# Reshaping a minibinder against a CENP-V/GFA domain-containing protein

The starting design is an 85-residue minibinder whose three helices lie against its target, a CENP-V/GFA domain-containing protein.

Target sequence: MIYQGSCHCGAITFEVEAPDEVEVENCNCSICNMSGFLHLIVPQHHFRLISGADNITTYTFNTGVAKHTFCKTCGIKPFYIPRSNPDGVDVNLRCLTPQPKAVKIVAFDGQNWEQHAYTLAHKSL

Starting binder sequence: GLREFIEWLFAPFPPGATLEERLEERSYRMSFLAQYMFSRVQKEYRAGGGSPELKAALERLKRLAQAYAERYLALRARNLAARRQ

Backbone model:
């Protein structure tokens, strides 16, 4: 199914192909917790940016493998490139319309990310 | 945990994987190892008052993590294209 996504102000818009029933991660690391992000990881070819490329600001830290992307107008983080799946896109479920018919939210221990993140590798295949 | 991560790092490659697919998977695992080592060295750097040796190690580990992630992406793109052919 194709979902429509955006930031709050509408400057950034995108499409995501995902199943009707999805599993998303709720990560307890500081940046994920601060942004309220529900992780829907998809392969890159399931993601299409429609508008707003020039309205994206990028933040990196530590190794810089992850690319944390925000709307520079409203501050929403609608998606980013995660460390676990640099070949994919990590989409914030909260930014999609409509919501998937069924959502399973699983806790993910991002405070010990290095020991667990490899279990997410399959999600961008 | 740490034991399971180490076991994953050394796990055999999927049966039937080509050389290029094995290089892709190895690059992926090495990126995770570099990121794990970065995290461990960073804790020591912060606890020890910020020695220049540990700071240099952090910069090297950052570059290694990035290099392996970039290599993984390049190999993955090639291997996906080959599967479609």
């Amino acid at each position: 199914m194709i979902y429509q996504g955006s930031c709050h102000c509408g400057a950034i818009t995108f499409e995501v192909e995902a199943p009707d029933e999805v599993e998303v991660e709720n990560c307890n690391c500081s940046i994920c917790n601060m942004s309220g992000f529900l992780h829907l990881i998809v392969p890159q070819h399931h993601f299409r940016l429609i508008s707003g490329a020039d309205n994206i600001t990028t933040y990196t830290f530590n190794t810089g493998v992850a690319k944390h992307t925000f709307c520079k107008t409203c501050g929403i983080k609608p998606f980013y490139i995660p460390r676990s799946n640099p070949d994919g896109v990590d989409v914030n479920l909260r930014c999609l319309t409509p919501q998937p018919k069924a959502v399973k939210i699983v806790a993910f221990d991002g405070q010990n990310w290095e020991q667990h993140a490899y279990t997410l590798a399959h999600k961008s295949l | 945990g740490l034991r399971e991560f180490i076991e994953w790092l050394f796990a055999p490659f999927p049966p039937g994987a080509t050389l290029e697919e094995r290089l892709e998977e190895r690059s992926y695992r090495m990126s995770f190892l570099a990121q794990y080592m970065f995290s461990r060295v960073q804790k020591e750097y912060r606890a020890g008052g910020g020695s220049p040796e540990l700071k240099a190690a952090l910069e090297r580990l950052k570059r290694l993590a990035q290099a392996y992630a970039e290599r993984y992406l390049a190999l993955r793109a090639r291997n996906l294209a080959a599967r479609r052919q």

Helix 1 of the binder rests on target Gln115 and Tyr118. Helix 2 runs across the middle of the site, from the target's helical stretch at Trp113 to Ala121 to its loop residues Asn62, Thr63, Val65, Arg83 and Ser84. Helix 3 also meets Thr63 and Val65, then continues to target Pro86, Asp87 and Ser124.

All structures and effects described here come from computational prediction, not from measurement. Each variant is compared with the baseline, the best design up to that point. Mutations are always in the binder.

## 1. Phe32→Leu and Gln42→Trp

According to the structural model, Phe32→Leu with Gln42→Trp leaves binding essentially unaffected, so the starting design remains the baseline.

Both positions lie on helix 2. Phe32 sits against target Ser84, Trp113, Ala117 and Tyr118, and the smaller leucine keeps all but Ser84. Gln42 hydrogen-bonds to target Asn62, whereas tryptophan finds no lasting partner. Neither the aromatic ring at 32 nor that hydrogen bond appears essential, although opposing effects could be cancelling.

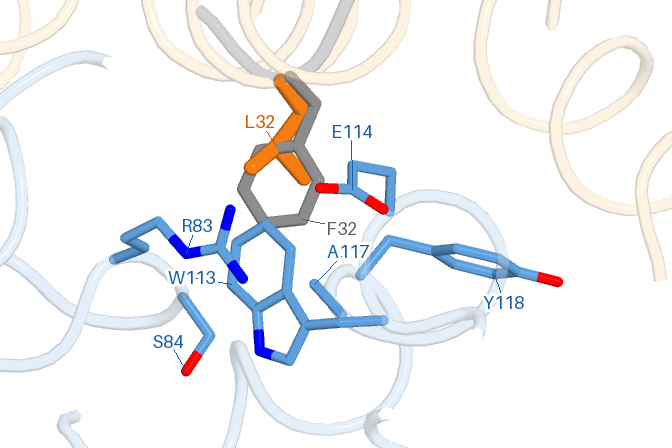
Phe32→Leu near target Ser84, Trp113, Ala117 and Tyr118, with the old side chain in gray, the new one in orange and target residues in blue. Each close-up shows one of several predicted models, with close polar atoms joined by dashes; some don't hold up in repeat predictions, and the text doesn't count them.

## 2. Arg76→Glu

Relative to the baseline, Arg76→Glu makes the design a poorer predicted binder, and it is set aside.

Arg76, on helix 3, forms a salt bridge with target Asp87 and a hydrogen bond to the backbone of target Ser124. With glutamate, the binder cannot be placed reliably, so its new contacts are unknown. Repulsion from Asp87 is a plausible cause, but this mutation alone cannot separate gaining a negative charge from losing arginine.

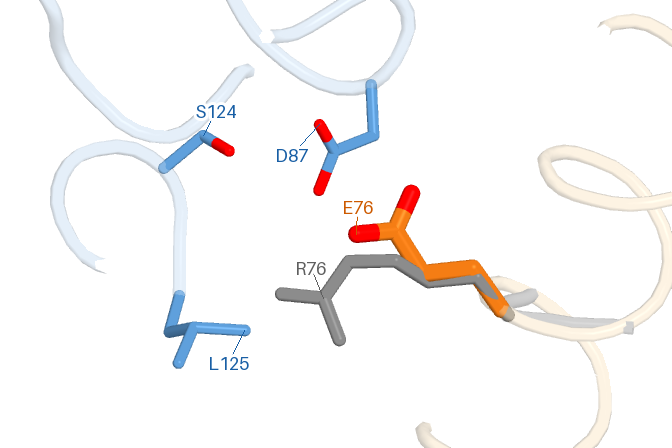
Arg76→Glu laid onto the earlier design's pose, with target Asp87, Ser124 and Leu125.

## 3. Ala69→Ile and Leu73→Met

The variant with Ala69→Ile and Leu73→Met shows about the same predicted binding and is not kept.

On helix 3, Ala69 touches target Val65, and the longer isoleucine also reaches target Pro86. Methionine at 73 lies against target Pro86 and Asp87, just as leucine does. Elsewhere, binder Gln35 loses touch with target Arg83. This patch seems to accept other hydrophobic shapes without rewarding them.

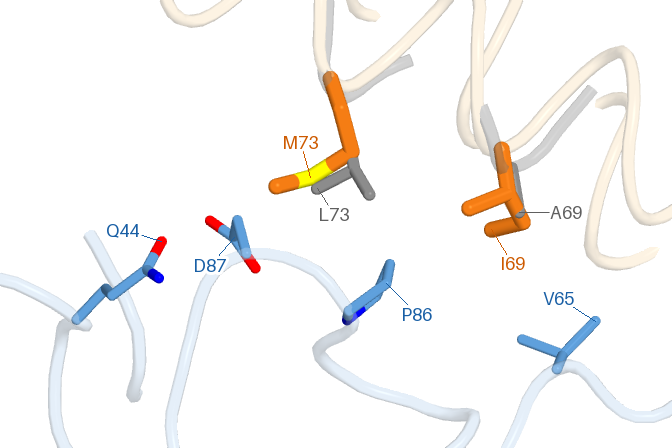
Ala69→Ile and Leu73→Met beside target Val65, Pro86 and Asp87.

## 4. Arg76→Asn

With Arg76→Asn, the modelled hold on the target is about unchanged, and the baseline keeps arginine.

The short, neutral asparagine only grazes target Asp87, giving up both the salt bridge and the bond to target Ser124. These interactions therefore seem dispensable, which suggests that glutamate's problem in variant 2 is its negative charge.

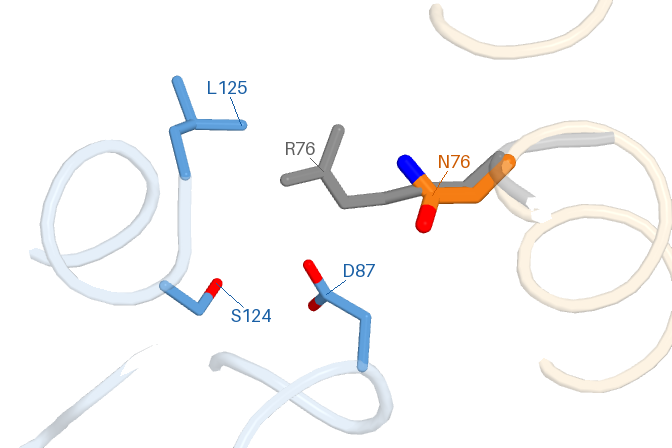
Arg76→Asn with target Asp87, Ser124 and Leu125.

## 5. Leu2→Phe and Ala69→Arg

In the structural model, Leu2→Phe with Ala69→Arg decreases binding, so the pair is dropped.

In the baseline, Leu2 on helix 1 makes a backbone hydrogen bond to target Gln115, and Ala69 sits against target Val65. The variant has no dependable pose. A long, charged arginine may suit the nonpolar Val65 surface poorly, but either mutation could be responsible.

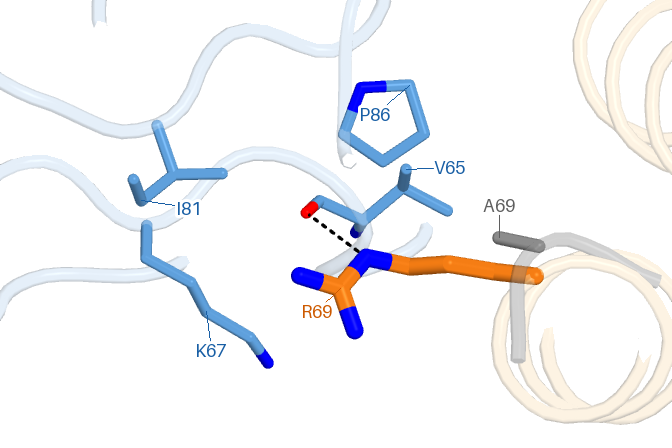
Ala69→Arg near target Val65, Lys67, Ile81 and Pro86.

## 6. Val41→Thr

Compared with the baseline, Val41→Thr gives a better predicted binder, which becomes the new baseline.

Threonine is close to valine in size, with a hydroxyl in place of a methyl group. Neither residue makes a persistent target contact from this helix 2 position, so the contacts do not explain the gain. An indirect effect on how the helix sits is possible.

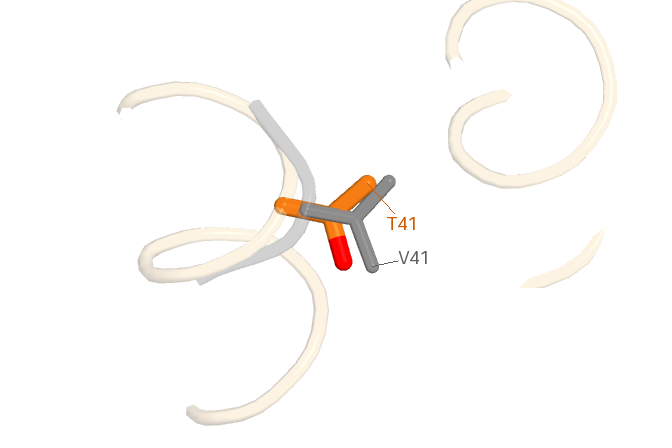
Val41→Thr, with no target residue close enough to draw.

## 7. Gln35→Asn and Gln66→Leu

The variant with Gln35→Asn and Gln66→Leu shows greatly reduced predicted binding and is discarded.

Gln35 on helix 2 nestles among target Val65, Arg83 and Trp113, while Gln66 on helix 3 hydrogen-bonds to the backbone of target Thr63. The model offers no trustworthy placement for the variant. Asparagine keeps the amide but shortens its reach, and leucine's side chain cannot hydrogen-bond at all. At least one of these glutamines probably matters a great deal, though the pair does not reveal which.

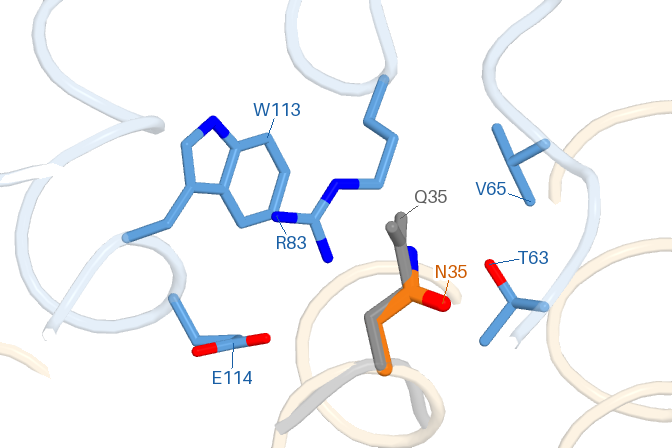
Gln35→Asn laid onto the earlier design's pose, among target Thr63, Val65, Arg83 and Trp113.

## 8. Arg76→Asp

With Arg76→Asp, the predicted hold on the target loosens, and arginine stays.

In this baseline, Arg76 touches target Leu125 as well as bonding to target Asp87 and Ser124. Aspartate instead brings a negative charge close to Asp87, and the binder shifts its position. The comparison with asparagine is instructive: the two are nearly the same size, yet only the charged one is penalized. Together with the glutamate result, this points to repulsion.

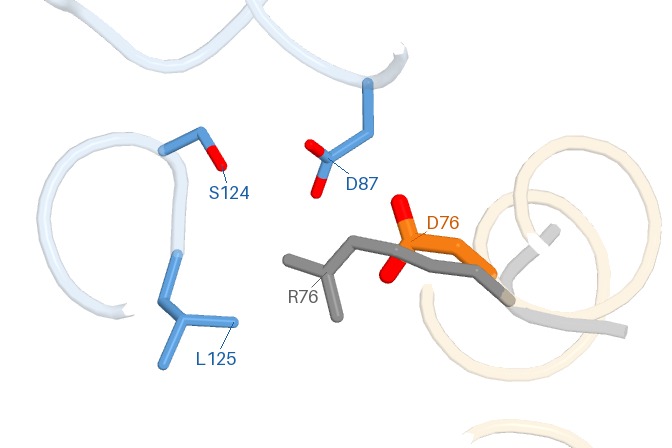
Arg76→Asp with target Asp87, Ser124 and Leu125.

## 9. Leu2→Phe

According to the model, Leu2→Phe on its own decreases binding, so it is not adopted.

The backbone hydrogen bond from position 2 to target Gln115 gives way to a glancing contact. Binder Lys43 gains a salt bridge with target Glu114, but the net effect is still a loss. Since phenylalanine has the same backbone as leucine, its bulk may alter how the start of helix 1 lies. This mutation could also account for some or all of the decline in variant 5.

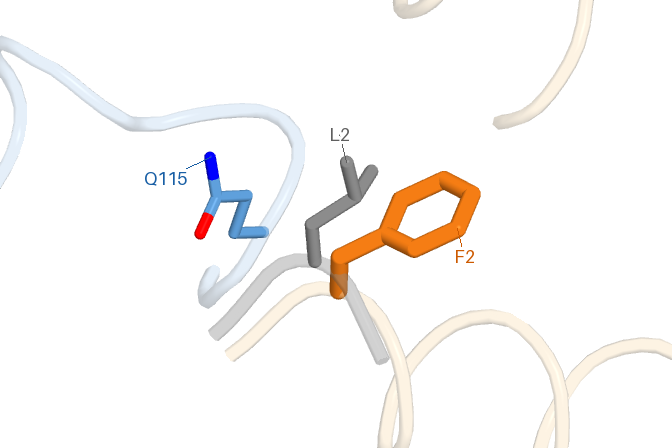
Leu2→Phe beside target Gln115.

## 10. Ser39→Lys and Gln42→Asn

Relative to the baseline, Ser39→Lys with Gln42→Asn yields a roughly equivalent predicted binder, and neither is carried forward.

Ser39 on helix 2 rests against target Glu114. Lysine adds a salt bridge to it and a hydrogen bond to the backbone of target Gln111. The shortened Asn42, however, scarcely reaches target Asn62. Elsewhere, binder Glu4 gains a backbone hydrogen bond to target Tyr118 and binder Tyr36 meets target Gln115, while binder Arg76 loses its bond to target Ser124. The gains and losses may simply offset each other.

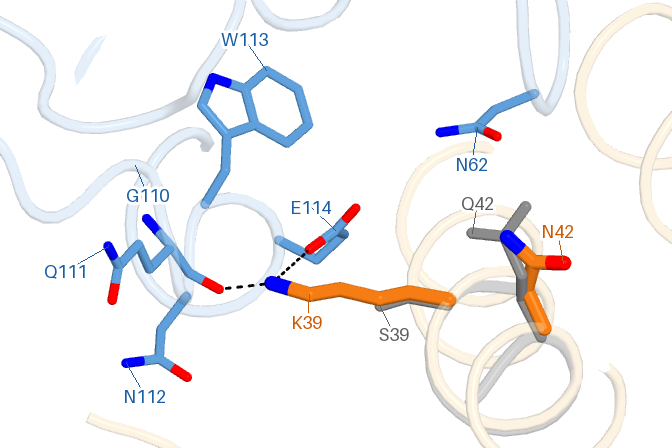
Ser39→Lys and Gln42→Asn with target Asn62, Gln111, Asn112 and Glu114.

## 11. Ser39→Asp

The Ser39→Asp variant shows improved predicted binding and takes over as the baseline.

Aspartate still touches target Glu114, now with like charges close together, but it also forms a salt bridge with target Arg83. That attraction appears to outweigh the repulsion, so it pays to consider every charged neighbor of a position.

The wider interface adjusts too, and may contribute. Binder Glu4 meets target Tyr118, binder Trp8 meets target Ala121, and binder Gln35 hydrogen-bonds to target Thr63. Binder Leu2 and Phe5 let go of target Gln115, and binder Phe32 leaves target Trp113. The Leu2 backbone bond is thus not a requirement, and its loss is unlikely to explain variant 9 by itself.

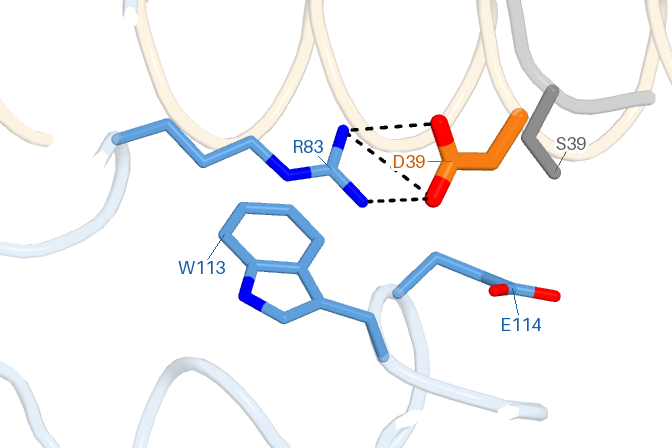
Ser39→Asp with target Arg83, Trp113 and Glu114.

## 12. Phe38→Tyr and Asp39→Ser

With Phe38→Tyr and Asp39→Ser, the computed hold on the target weakens, and the baseline stands.

On helix 2, Tyr38 covers target Asn62 and Thr63 as phenylalanine does. Restoring serine removes the salt bridge to target Arg83 and reverses the wider adjustments seen in variant 11. Losing aspartate is the likelier cause, although the effect of tyrosine's hydroxyl is not isolated.

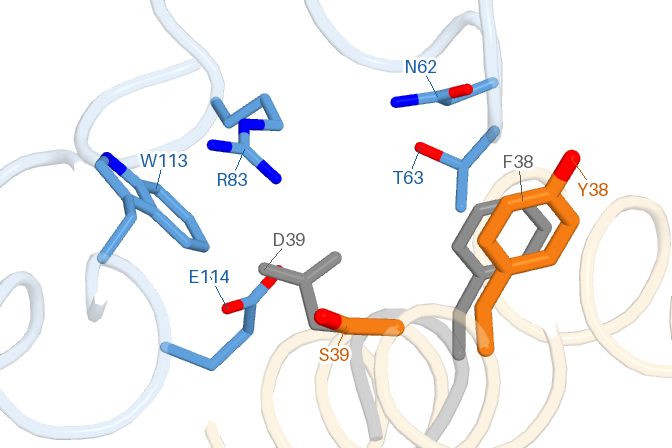
Phe38→Tyr and Asp39→Ser with target Asn62, Thr63, Arg83 and Glu114.

## 13. Phe38→Leu and Arg40→Glu

The structural model indicates that Phe38→Leu with Arg40→Glu sharply decreases binding, so both are left behind.

In the baseline, Phe38 lies on target Asn62 and Thr63, and Arg40, also on helix 2, forms a salt bridge with target Glu114. The variant's pose is too uncertain to read. Leucine removes a broad ring, while glutamate puts another negative charge next to binder Asp39 and probably near target Glu114. Either change, or both, could drive the loss.

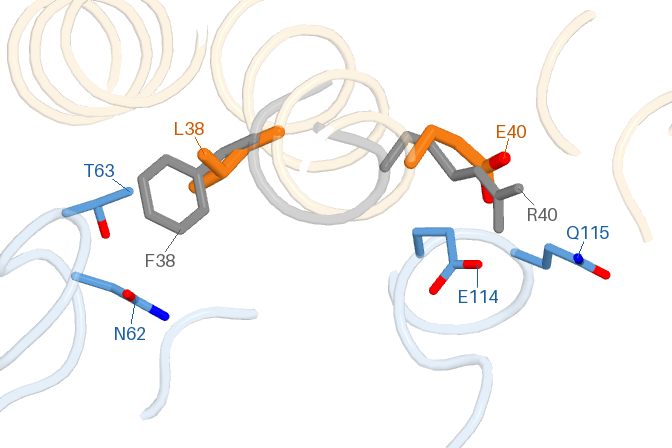
Phe38→Leu and Arg40→Glu with target Asn62, Thr63, Glu114 and Gln115.

## 14. Phe32→Met and Ala69→Thr

Against the baseline, Phe32→Met with Ala69→Thr makes a better predicted binder, and both mutations are carried forward.

Phe32 here touches target Ser84, Ala117, Tyr118 and Ala121. The flexible methionine keeps Ala117, gives up the others and reaches target Trp113. Threonine at 69 keeps target Val65 and adds Pro86. Meanwhile, binder Trp8 leaves target Ala121, and binder Gln35 loses its hydrogen bond to target Thr63.

A better local fit is plausible, but neither mutation can take the credit alone. Leu32 also touches Trp113 and Ile69 also reaches Pro86, in variants with no predicted gain, so those contacts are not a full explanation.

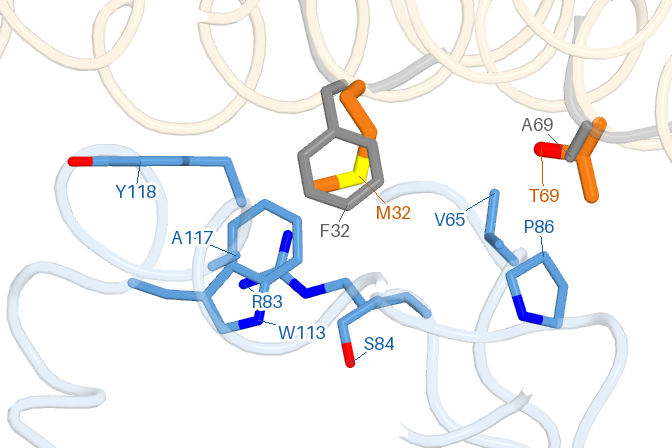
Phe32→Met and Ala69→Thr with target Val65, Pro86, Trp113, Ala117 and Tyr118.

## 15. Pro14→Glu and Glu24→Ala

The variant with Pro14→Glu and Glu24→Ala shows essentially unchanged predicted binding and is not retained.

Position 14 lies in a loop and position 24 on helix 2. Neither has a stable contact with the target before or after, which fits the neutral result.

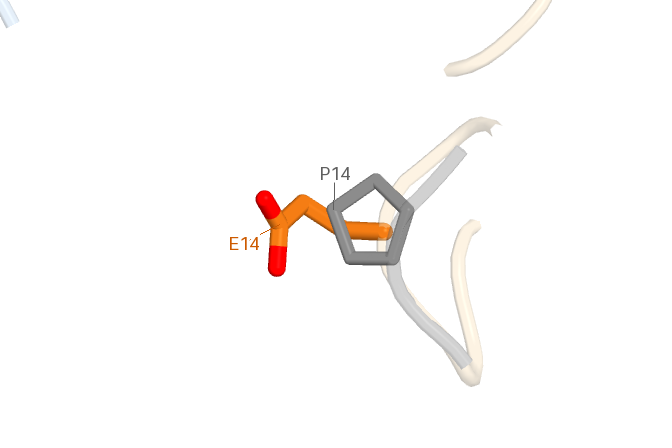
Pro14→Glu, with no target residue near enough to show.

## 16. Pro14→Glu

With Pro14→Glu alone, the modelled hold stays about the same, and the baseline keeps proline.

The loop residue again makes no lasting target contact, despite becoming more flexible and gaining a charge. This makes it unlikely that variant 15 hides two sizeable, opposing effects.

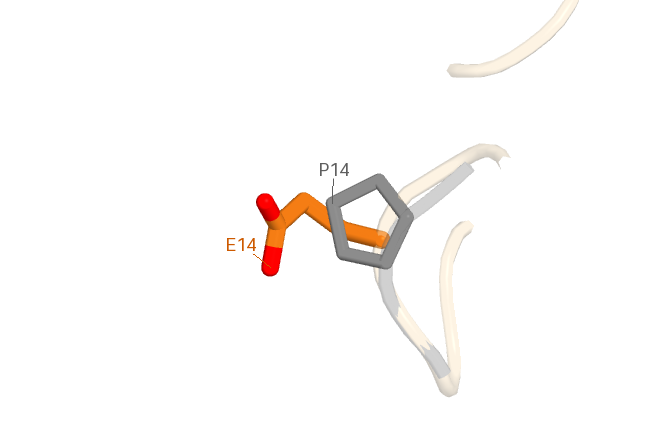
Pro14→Glu as a single mutation, with no target residue close enough to draw.

## 17. Phe38→Ile

According to the structural model, Phe38→Ile decreases binding, so phenylalanine stays.

The ring lies against target Asn62 and Thr63, but isoleucine only brushes them. Binder Lys62 and Gln66 pick up packing against target Asn62 and Thr63, respectively, while binder Gln35 leaves target Val65 and binder Ala65 leaves target Thr63. Hydrophobicity alone seems insufficient here: this loop probably needs the reach and flat face of a ring. That would also fit leucine contributing to the loss in variant 13.

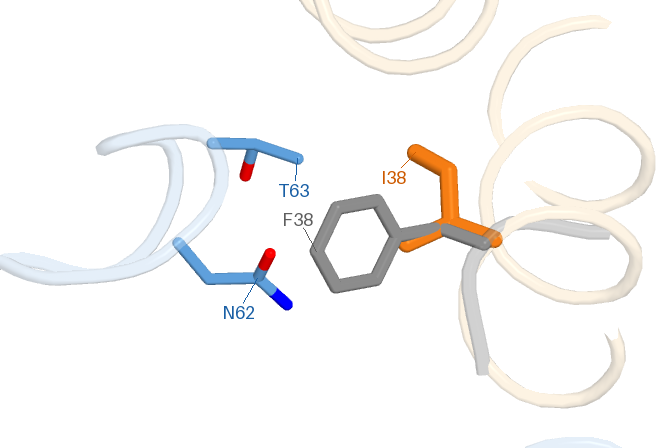
Phe38→Ile beside target Asn62 and Thr63.

## 18. Leu80→Ile

Relative to the baseline, Leu80→Ile gives a comparable predicted binder and is not taken up.

Position 80 lies toward the end of helix 3, where neither isomer steadily touches the target. Moving the side chain's branch point apparently matters little there.

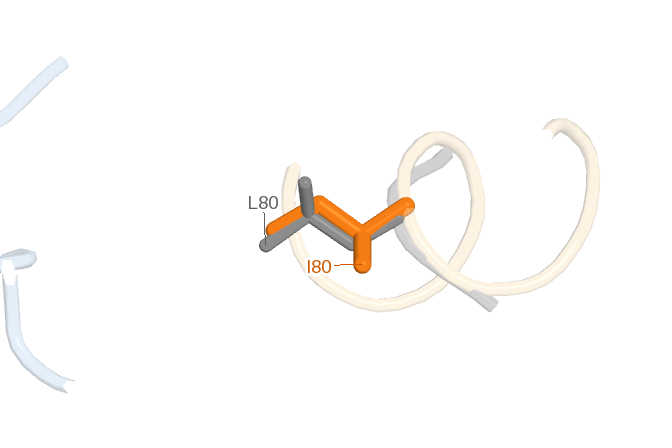
Leu80→Ile, with no target residue near enough to show.

## 19. Glu20→Ser

The Glu20→Ser variant shows about the same predicted binding, leaving the baseline in place.

This position, early in helix 2, has no consistent target partner with either side chain. Its negative charge seems to play little part in the interface.

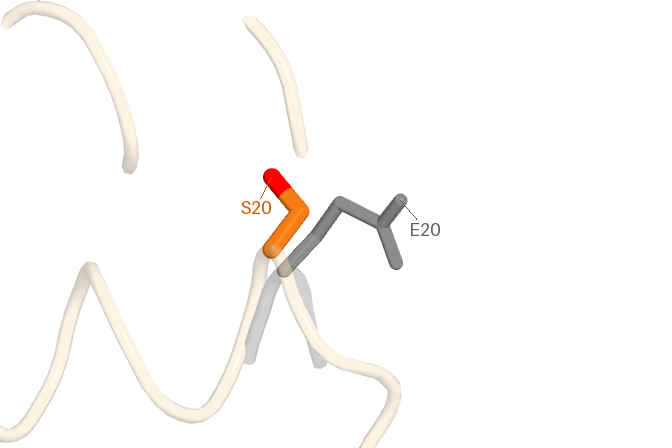
Glu20→Ser, with no target residue close enough to draw.

## The resulting design

The best design is variant 14, which carries Phe32→Met, Ser39→Asp, Val41→Thr and Ala69→Thr. It is predicted to bind far better than the starting design, and its interface is modelled with confidence.

Final binder sequence: GLREFIEWLFAPFPPGATLEERLEERSYRMSMLAQYMFDRTQKEYRAGGGSPELKAALERLKRLAQAYTERYLALRARNLAARRQ

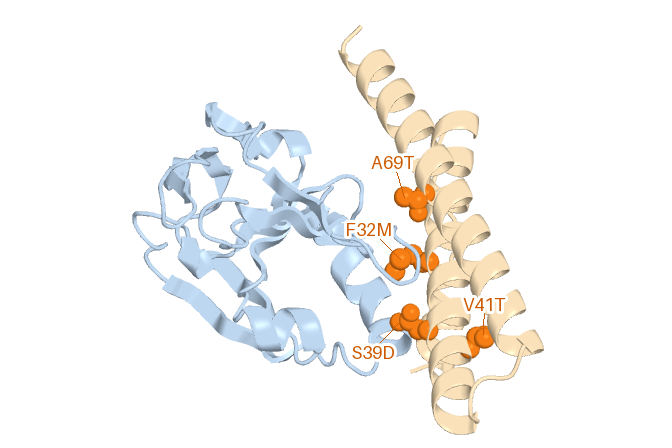
The whole final complex, with the target in pale blue, the binder in pale orange and the side chains that differ from the start as orange spheres.

## What this target wants from a binder

The predictions favor a carefully arranged set of charges on helix 2. Binder Asp39 pairs with target Arg83, while binder Arg40 and Lys43 pair with target Glu114. Binder position 38 favors an aromatic ring over target Asn62 and Thr63, with phenylalanine the best supported choice.

Binder Gln35, against target Val65, Arg83 and Trp113, and binder Gln66, bonded to the target Thr63 backbone, are best preserved, since changing them together brings a large predicted loss. Flexible, nonpolar Met32 against target Trp113 and Ala117 is favored in combination with compact Thr69 against target Val65 and Pro86. Thr41 is also favored, for reasons the contacts do not reveal.

At the edges, binder Phe5 and Trp8 cover target Tyr118, and binder Tyr72 and Leu73 cover target Pro86 and Asp87. Binder position 76 accepts positive arginine or neutral asparagine beside target Asp87.

The predictions disfavor an acidic residue at binder position 76, phenylalanine at 2 and isoleucine at 38. Glutamate at 40, leucine at 38 and arginine at 69 are suspect, though each appears only alongside another mutation. The changes tried at positions 14, 20, 24 and 80 make little predicted difference.